The target is a YggS family pyridoxal phosphate-dependent enzyme from Neisseria gonorrhoeae.

Target sequence: GQRDCGENYIQEWYGKTEELADLTDIVWHVIGDVQSNKTKFVAERAHWVHTVCRLKTAVRLSRQRRSLMPPLQVCVEVNIAGEAAKHGVAPEEAVALAVEVAKLPNLVVRGLMCVAKANSSETELKTQFQTMQKLLADLNAAGVKADVLSMGMSDDMPAAIECGATHVRIGSAIFGKRG

Starting binder sequence: QDEYEEELEAAIELSIENGRMTIALSDGPEGSEPVYEEEFPNFKEALKGALEFLDEMEENEEKYSEFFEVPGFKEEFKEFKEEVKKVVEFLENQ

Modelled complex:
Amino acid sequence: GQRDCGENYIQEWYGKTEELADLTDIVWHVIGDVQSNKTKFVAERAHWVHTVCRLKTAVRLSRQRRSLMPPLQVCVEVNIAGEAAKHGVAPEEAVALAVEVAKLPNLVVRGLMCVAKANSSETELKTQFQTMQKLLADLNAAGVKADVLSMGMSDDMPAAIECGATHVRIGSAIFGKRG
Amino acid sequence: QDEYEEELEAAIELSIENGRMTIALSDGPEGSEPVYEEEFPNFKEALKGALEFLDEMEENEEKYSEFFEVPGFKEEFKEFKEEVKKVVEFLENQ
Repeated sequence: GQRDCGENYIQEWYGKTEELADLTDIVWHVIGDVQSNKTKFVAERAHWVHTVCRLKTAVRLSRQRRSLMPPLQVCVEVNIAGEAAKHGVAPEEAVALAVEVAKLPNLVVRGLMCVAKANSSETELKTQFQTMQKLLADLNAAGVKADVLSMGMSDDMPAAIECGATHVRIGSAIFGKRG
Repeated sequence: QDEYEEELEAAIELSIENGRMTIALSDGPEGSEPVYEEEFPNFKEALKGALEFLDEMEENEEKYSEFFEVPGFKEEFKEFKEEVKKVVEFLENQ
């Protein structure tokens, strides 16, 4: 209905999933930032969240995910390039966060996600993605069985695939009411 | 007062997740509709399969007229297809 259109990406996404909740085997992935006050929408409809970067967010998702639903599949988002304006946990904190998230009920930590720095050279892309490979290995060494690297979105997809990406996306969208 | 809220009019998305390739279309409040899904042994084959299906969509625009009639979508679709093609070409040259 009319209320399916949110004023931010999570609310818009939630409206889409409401229309399709009973129809298909669609696997919904949330790749945008999940603000603490929006976790209920995500916990009710998502199958995957790639953007967990704070334990508080994970705790809310865990509490709001009903135990009869399949566990929410989670990637910890890493701020791989250290950009102050970007979301994600610092690389040196990623494994510790993922280990704590893995202790929560109704969630499964599947691995890590990053968005590479815009306008990176091929060498910079490979360095970023190779760091993600090492972090995934470190997470497994810490006892969390994780197998997902969610990285690679467009021009950086070839480098991501070469560096072990398991989940990639390319998308295009047109929005109305632009000024 | 400006209506500054942005609403999704049309979207196309390709995703590959552990060998499962999905193409989905989205038109706002009615949500996303997967129009093609198939399992493939690797990224190269999945992307090649996607290109074949995107070609079929373009040859049958009337079946997807809800999207192709959105201003700008046909141009975005062509650019989207070209991005997929570039990745395929890269993987073929490995």

Nothing here was measured: all structures and outcomes are computed predictions.

## Trial 1: E83R/V84S

Carrying E83R/V84S, the binder was predicted to attach far less firmly than the starting design. In the binder's third helix, E83 had hydrogen-bonded to target S154 while lying near the like-charged D155, and V84 had grazed target I170. Arginine might seem a better neighbor for an aspartate, but the variant could not be placed on the target with confidence. Losing the hydrogen bond or putting a polar serine beside I170 could have been responsible. The starting design remained the running best.

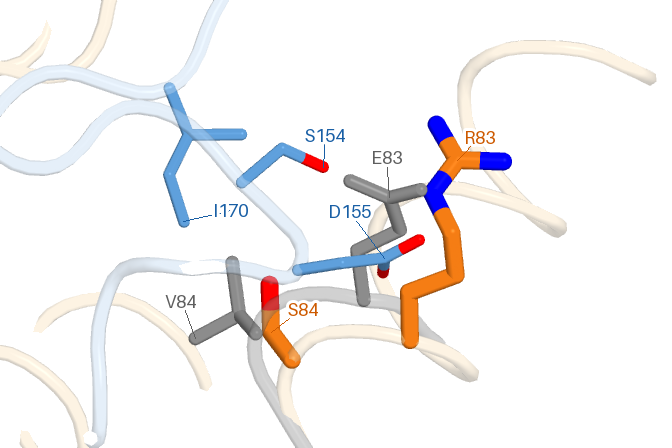
E83R/V84S laid onto the starting design's pose, with old side chains in gray, new ones in orange, and target S154, D155 and I170 in blue. The close-ups each come from a single predicted structure, whose polar contacts are dashed; some don't hold up in repeat predictions, and the text doesn't count them.

## Trial 2: E3Y/E76M

The E3Y/E76M mutant was classed as affinity-enhancing in the prediction. Binder E76, in the third helix, had hydrogen-bonded to target S172 and rested against I174. Methionine gave up that bond and lay along S172, A173 and I174, a largely nonpolar stretch that plausibly suits an uncharged side chain better.

In the binder's opening loop, position 3 merely exchanged a faint contact with target K177 for faint ones with R178 and G179. Binder S15 also lost touch with target R169. M76 was the likelier contributor, though it was not tested alone. Both changes entered the running best.

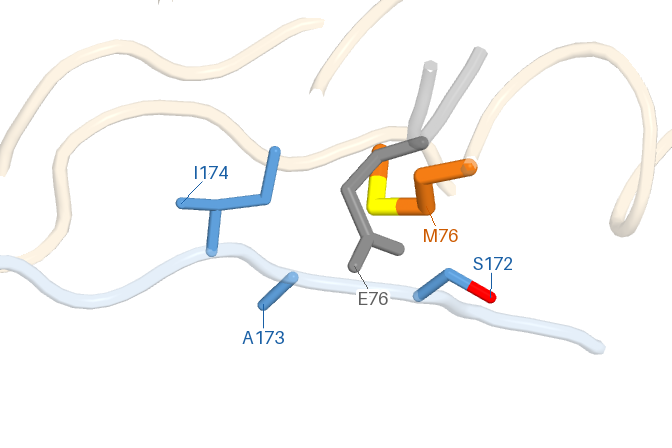
E76M beside target S172, A173 and I174.

## Trial 3: N18Q/L91N

Frankly, N18Q/L91N looked like a large step backward for predicted binding. Binder N18, in the loop after the first strand, had formed a backbone hydrogen bond with target T166, while L91 in the third helix had leaned on target I161. The variant had no reliable docked position. Glutamine keeps the same backbone groups, whereas asparagine is a poor substitute for leucine against a hydrophobic partner, so L91N was the stronger suspect. Neither change was kept.

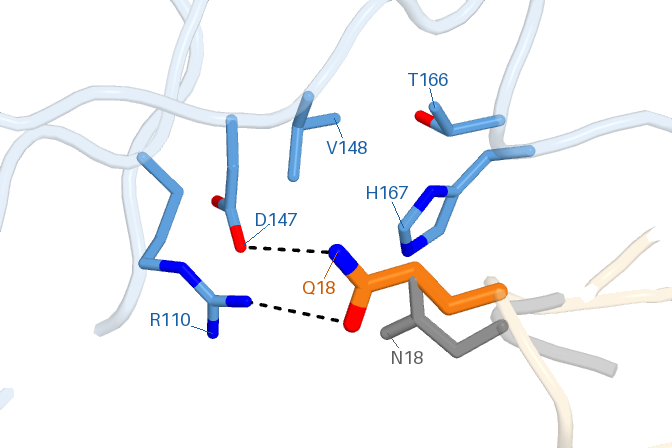
N18Q with target R110, T166 and H167 among the surrounding residues.

## Trial 4: S32Q/M76I

The binder was altered by S32Q/M76I, and its modelled grip stayed about as it was. Isoleucine reached the same target residues as methionine, S172, A173 and I174, suggesting that either nonpolar shape could serve. Binder loop residue 32 went from brushing target K16 to brushing K16 and W28. Elsewhere, binder E13 gained a salt bridge with target R169, and binder F73 lost contact with target I174. The running best was unchanged.

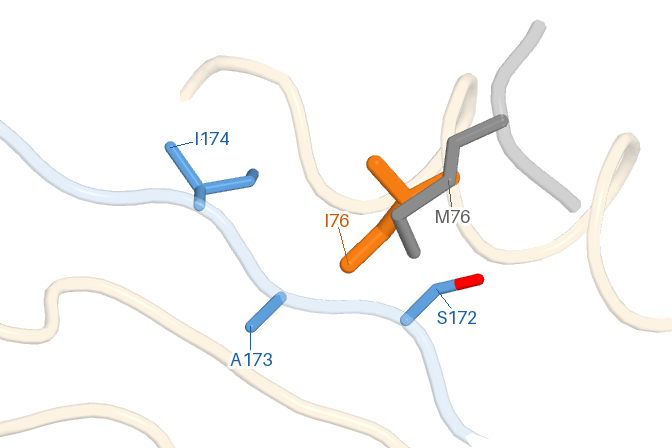
M76I alongside target S172, A173 and I174.

## Trial 5: F43H/V84L

With F43H/V84L, the binder was expected to hold the target far more weakly. F43, in the binder's first helix, had nestled against target I161, A165, T166 and V168, and the variant could not be docked convincingly. Histidine is smaller and more polar than phenylalanine, probably a poor match for that mostly hydrophobic patch.

Binder V84, beside target I170, had now been replaced by a polar residue and by a larger one, each time with a large predicted loss. It may need valine's size and character, but the accompanying changes left this open. The pair was discarded.

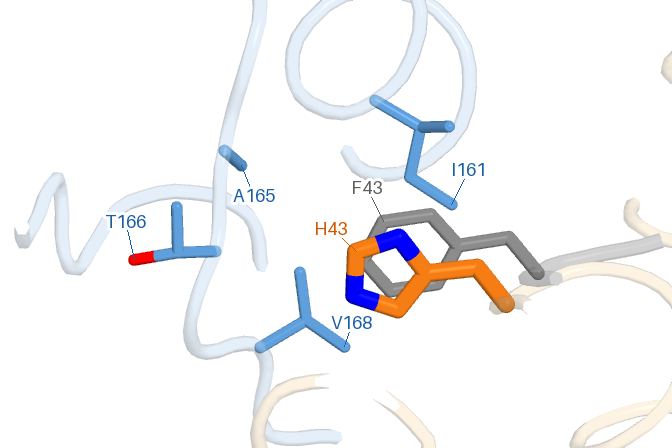
F43H against target I161, A165, T166 and V168.

## Trial 6: E37Q/V87I

The prediction placed E37Q/V87I in the affinity-enhancing class. In the binder's third helix, isoleucine kept valine's contacts with target M157 and P158, and its extra carbon may have filled the space more snugly. E37, in the third strand, had no consistent partner in the running best, while Q37 just reached target D25. Removing a negative charge near that aspartate could also have helped. Both changes were carried forward.

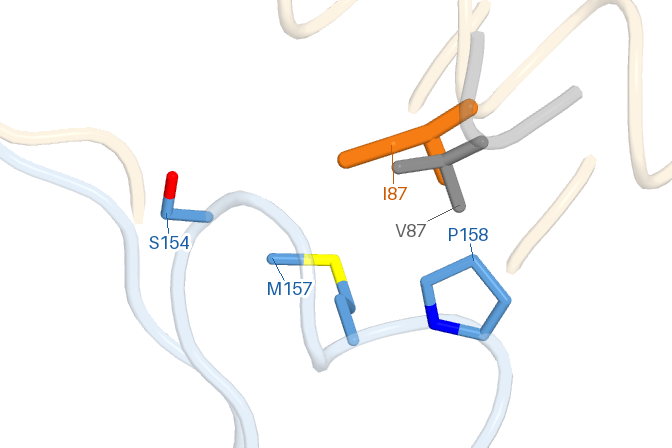
V87I near target S154, M157 and P158.

## Trial 7: E9L/E17M

E9L/E17M looked like an improvement in computed affinity. Both positions lie in the binder's first strand, which pairs with the target's backbone. L9 preserved the backbone hydrogen bond to target I174 and the contacts with I174, F175 and G176, and additionally reached R178. M17 lay against target H29 and H167, as the glutamate had.

Nonpolar side chains may have covered these surfaces without the cost of partly burying a charge. Binder L14 and E83 stopped pressing against target I170, but the balance was favorable, and both changes joined the running best.

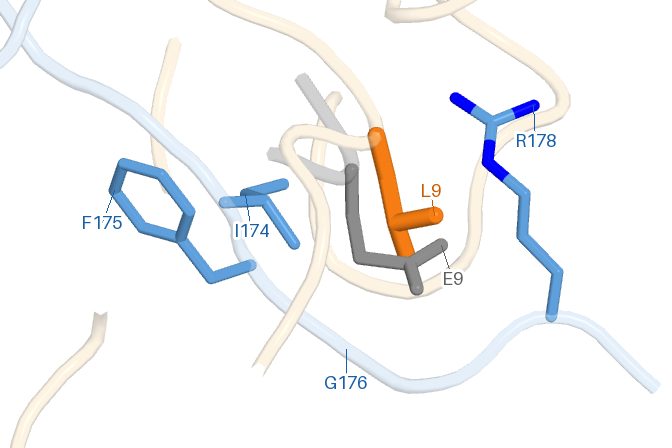
E9L beside target I174, F175, G176 and R178.

## Trial 8: L8F/M17L

L8F/M17L was applied to the binder's first strand, and the predicted grip loosened. F8 retained leucine's contact with target F175 and its backbone hydrogen bond to R178, and added a contact with A173. L17 still met target H29 and H167. The only loss was between binder F73 and target I174, which had also occurred without a net penalty in trial 4. The contacts therefore did not explain the decline, and the running best kept L8 and M17.

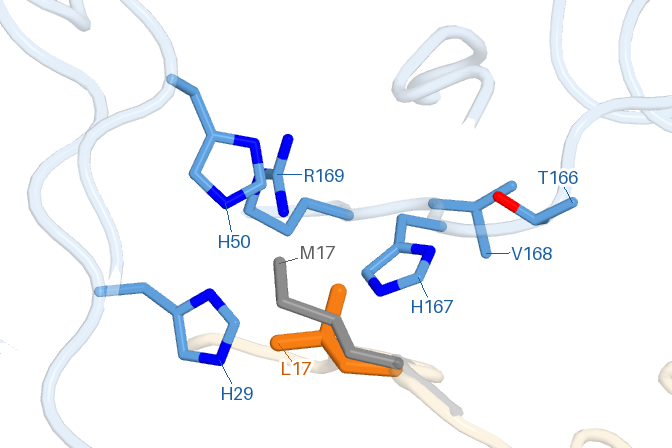
M17L among target residues including H29, H50 and H167.

## Trial 9: G31N/L91N

Carrying G31N/L91N, the binder was predicted to attach much less firmly. Binder loop residue 31 had skimmed target E12 and K16, and as asparagine it skimmed only K16. More tellingly, N91 made no lasting target contact where leucine had met I161. Both variants containing L91N had fared very poorly, which pointed to a need for hydrophobic packing there, although replacing a flexible loop glycine might have added to the cost. Neither change was retained.

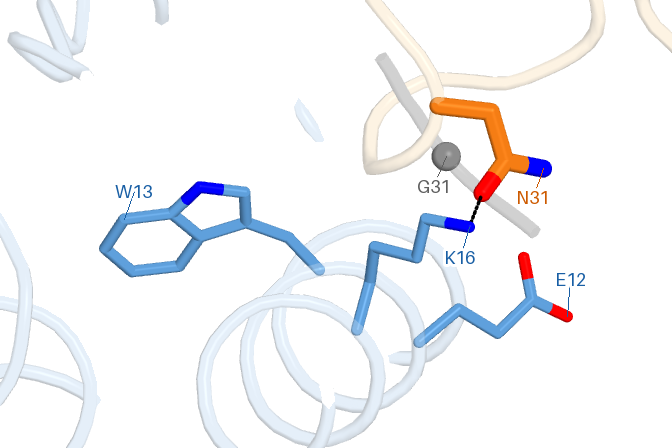
G31N near target E12, W13 and K16.

## Trial 10: A10V/E33D

By predicted affinity, A10V/E33D was classed as roughly neutral. In the binder's first strand, V10 kept the backbone hydrogen bond to target I174 and added side-chain contact with it, while binder F73 lost its own contact with I174. In the third strand, the shorter D33 preserved the salt bridge to target K16 but no longer lay against that lysine. Small gains and losses may have cancelled, and the running best stood.

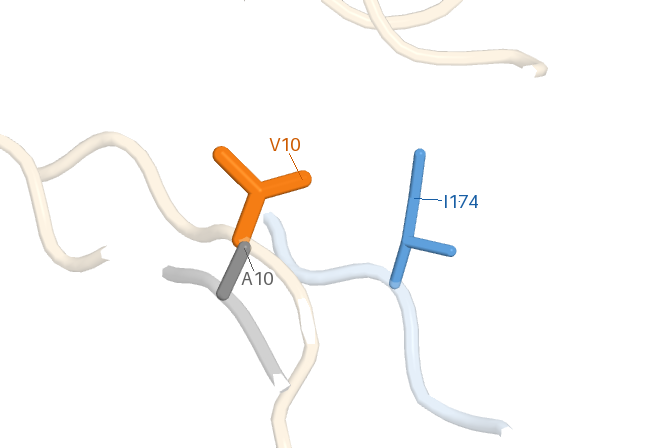
A10V next to target I174.

## Trial 11: A10W/G28Y

On the computed evidence, A10W/G28Y looked like a step backward. Binder W10 kept the backbone bond and touched target I174, as valine had. Binder loop residue 28 traded a glancing contact with target R178 for packing against target Y9 and E12, and binder F80 gained contact with target S172.

Added contacts thus did not ensure a better prediction. Tryptophan may have been too bulky where alanine and valine fitted, or the loop may have needed its glycine. Both changes were dropped.

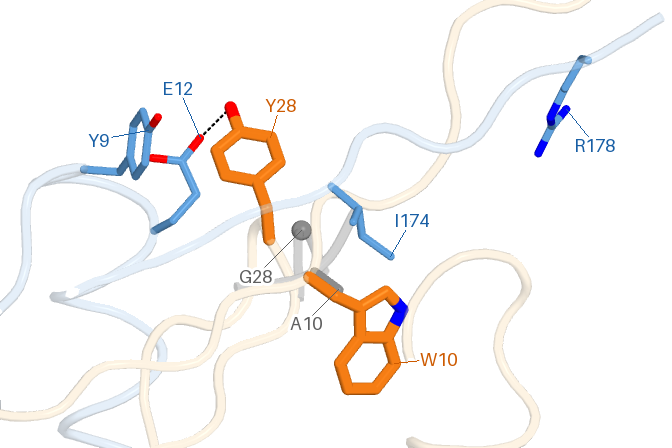
A10W/G28Y with target Y9, E12, I174 and R178.

## Trial 12: D2E/L8A

The binder received D2E/L8A, and its expected hold on the target weakened. Position 2, in the binder's opening loop, had no stable target contact as either acid. A8 still touched target F175 and kept the backbone bond to R178, but alanine offers much less surface to an aromatic ring. Since the variant with the larger phenylalanine had also declined, leucine may be about the best size here, though neither replacement was tested alone. The running best stayed in place.

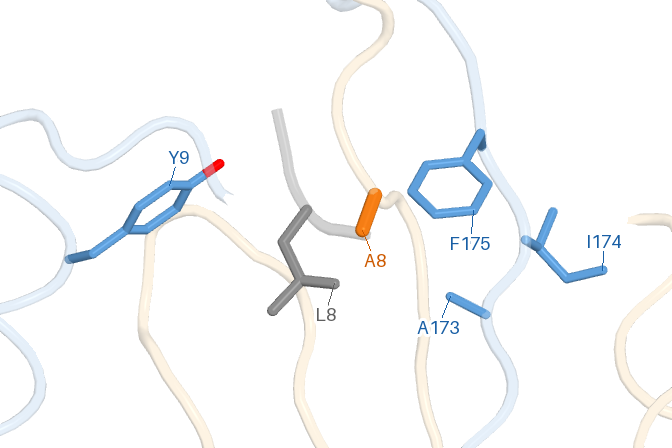
L8A near target Y9, A173, I174 and F175.

## Trial 13: P29E/Q37R

With P29E/Q37R, the binder was predicted to attach about as firmly as the running best. Binder loop residue 29 stayed against target R178 and, as glutamate, formed a salt bridge with it. Binder Q37 had no persistent partner in the running best, whereas R37 lay against target R3, bringing positive charges together. Attraction and repulsion may have offset each other, or both may have mattered little. The pair was not adopted.

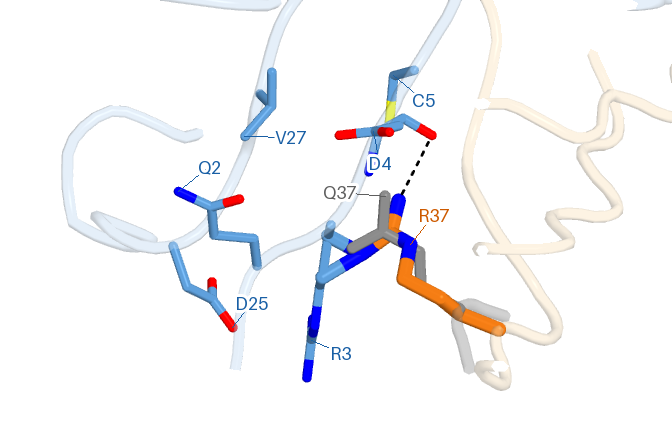
Q37R with nearby target residues including R3, D4 and D25.

## Trial 14: E13N/L47F

The modelled classification of E13N/L47F was affinity-enhancing. In the binder's first helix, L47 had only grazed target M157, but phenylalanine settled against both M157 and V168, plausibly filling out the hydrophobic patch shared with binder F43.

In the first strand, N13 gave up glutamate's salt bridge to target R169 and lightly touched I170 and G171, so that bridge appeared dispensable in this combination. Binder R20 also gained a hydrogen bond to the backbone of target D25. Both changes passed into the running best.

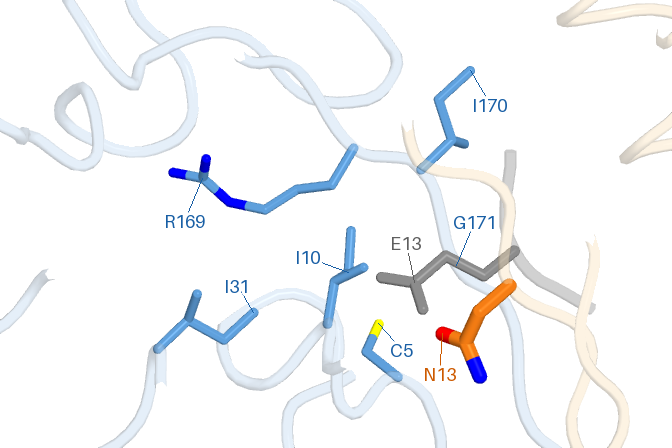
E13N with target R169, I170 and G171 among the residues shown.

## Trial 15: G72W/F90I

Frankly, G72W/F90I looked like a setback for predicted binding. In the binder's third helix, F90 had spanned target P158 and E162, while the smaller isoleucine reached only P158. Binder loop residue 72 only brushed target I174, even as tryptophan. Binder L14 and E83 regained contact with target I170, but E83 also came near the like-charged target D155. Reduced coverage at position 90 was a plausible cause, though loop strain from losing glycine could have contributed. Neither change was kept.

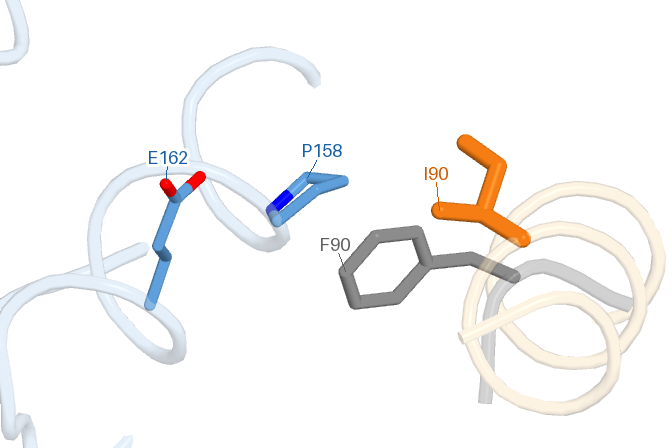
F90I beside target P158 and E162.

## What the target wants from a binder

The overall best design came from trial 14 and carried E3Y/E9L/E13N/E17M/E37Q/L47F/E76M/V87I. It had a confidently modelled interface and was predicted to bind far better than the start.

Final binder sequence: QDYYEEELLAAINLSIMNGRMTIALSDGPEGSEPVYQEEFPNFKEAFKGALEFLDEMEENEEKYSEFFEVPGFKEMFKEFKEEVKKIVEFLENQ

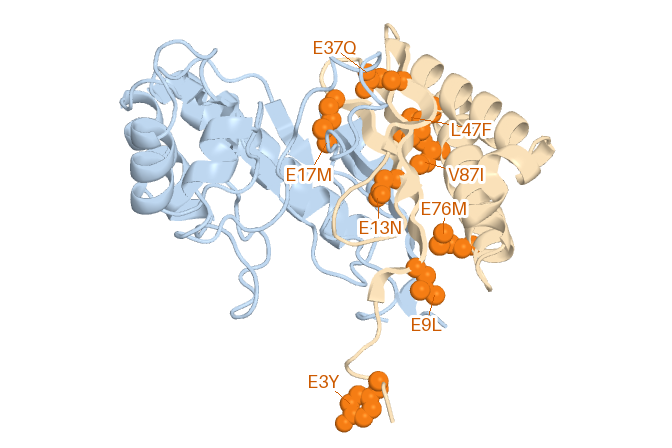
The final complex, with the target in pale blue, the binder in pale orange and side chains that differ from the start as orange spheres.

The predictions favored a binder strand, positions 7 to 16, paired by backbone hydrogen bonds with target V168, I170, S172, I174 and G176. Along and just beyond that pairing, they favored leucines at binder positions 8 and 9 near target F175, a small residue at 10, and methionine at 17 against target H29, H50 and H167. Charge pairing persisted between binder E7 and target R178, and between binder R20 and target D25.

From the binder's helices, the predictions favored hydrophobic coverage: phenylalanines at 43 and 47 over target M157, I161 and V168, methionine or isoleucine at 76 beside target I174, F80 and I87 near target I170, F90 across target P158 and E162, and L91 against target I161.

They disfavored variants with polar residues at binder positions 43 or 91, replacements of E83 or V84, a smaller side chain at 90, or substitutions for loop glycines 28, 31 and 72. Because every trial paired two changes, these single-position preferences remain inferences.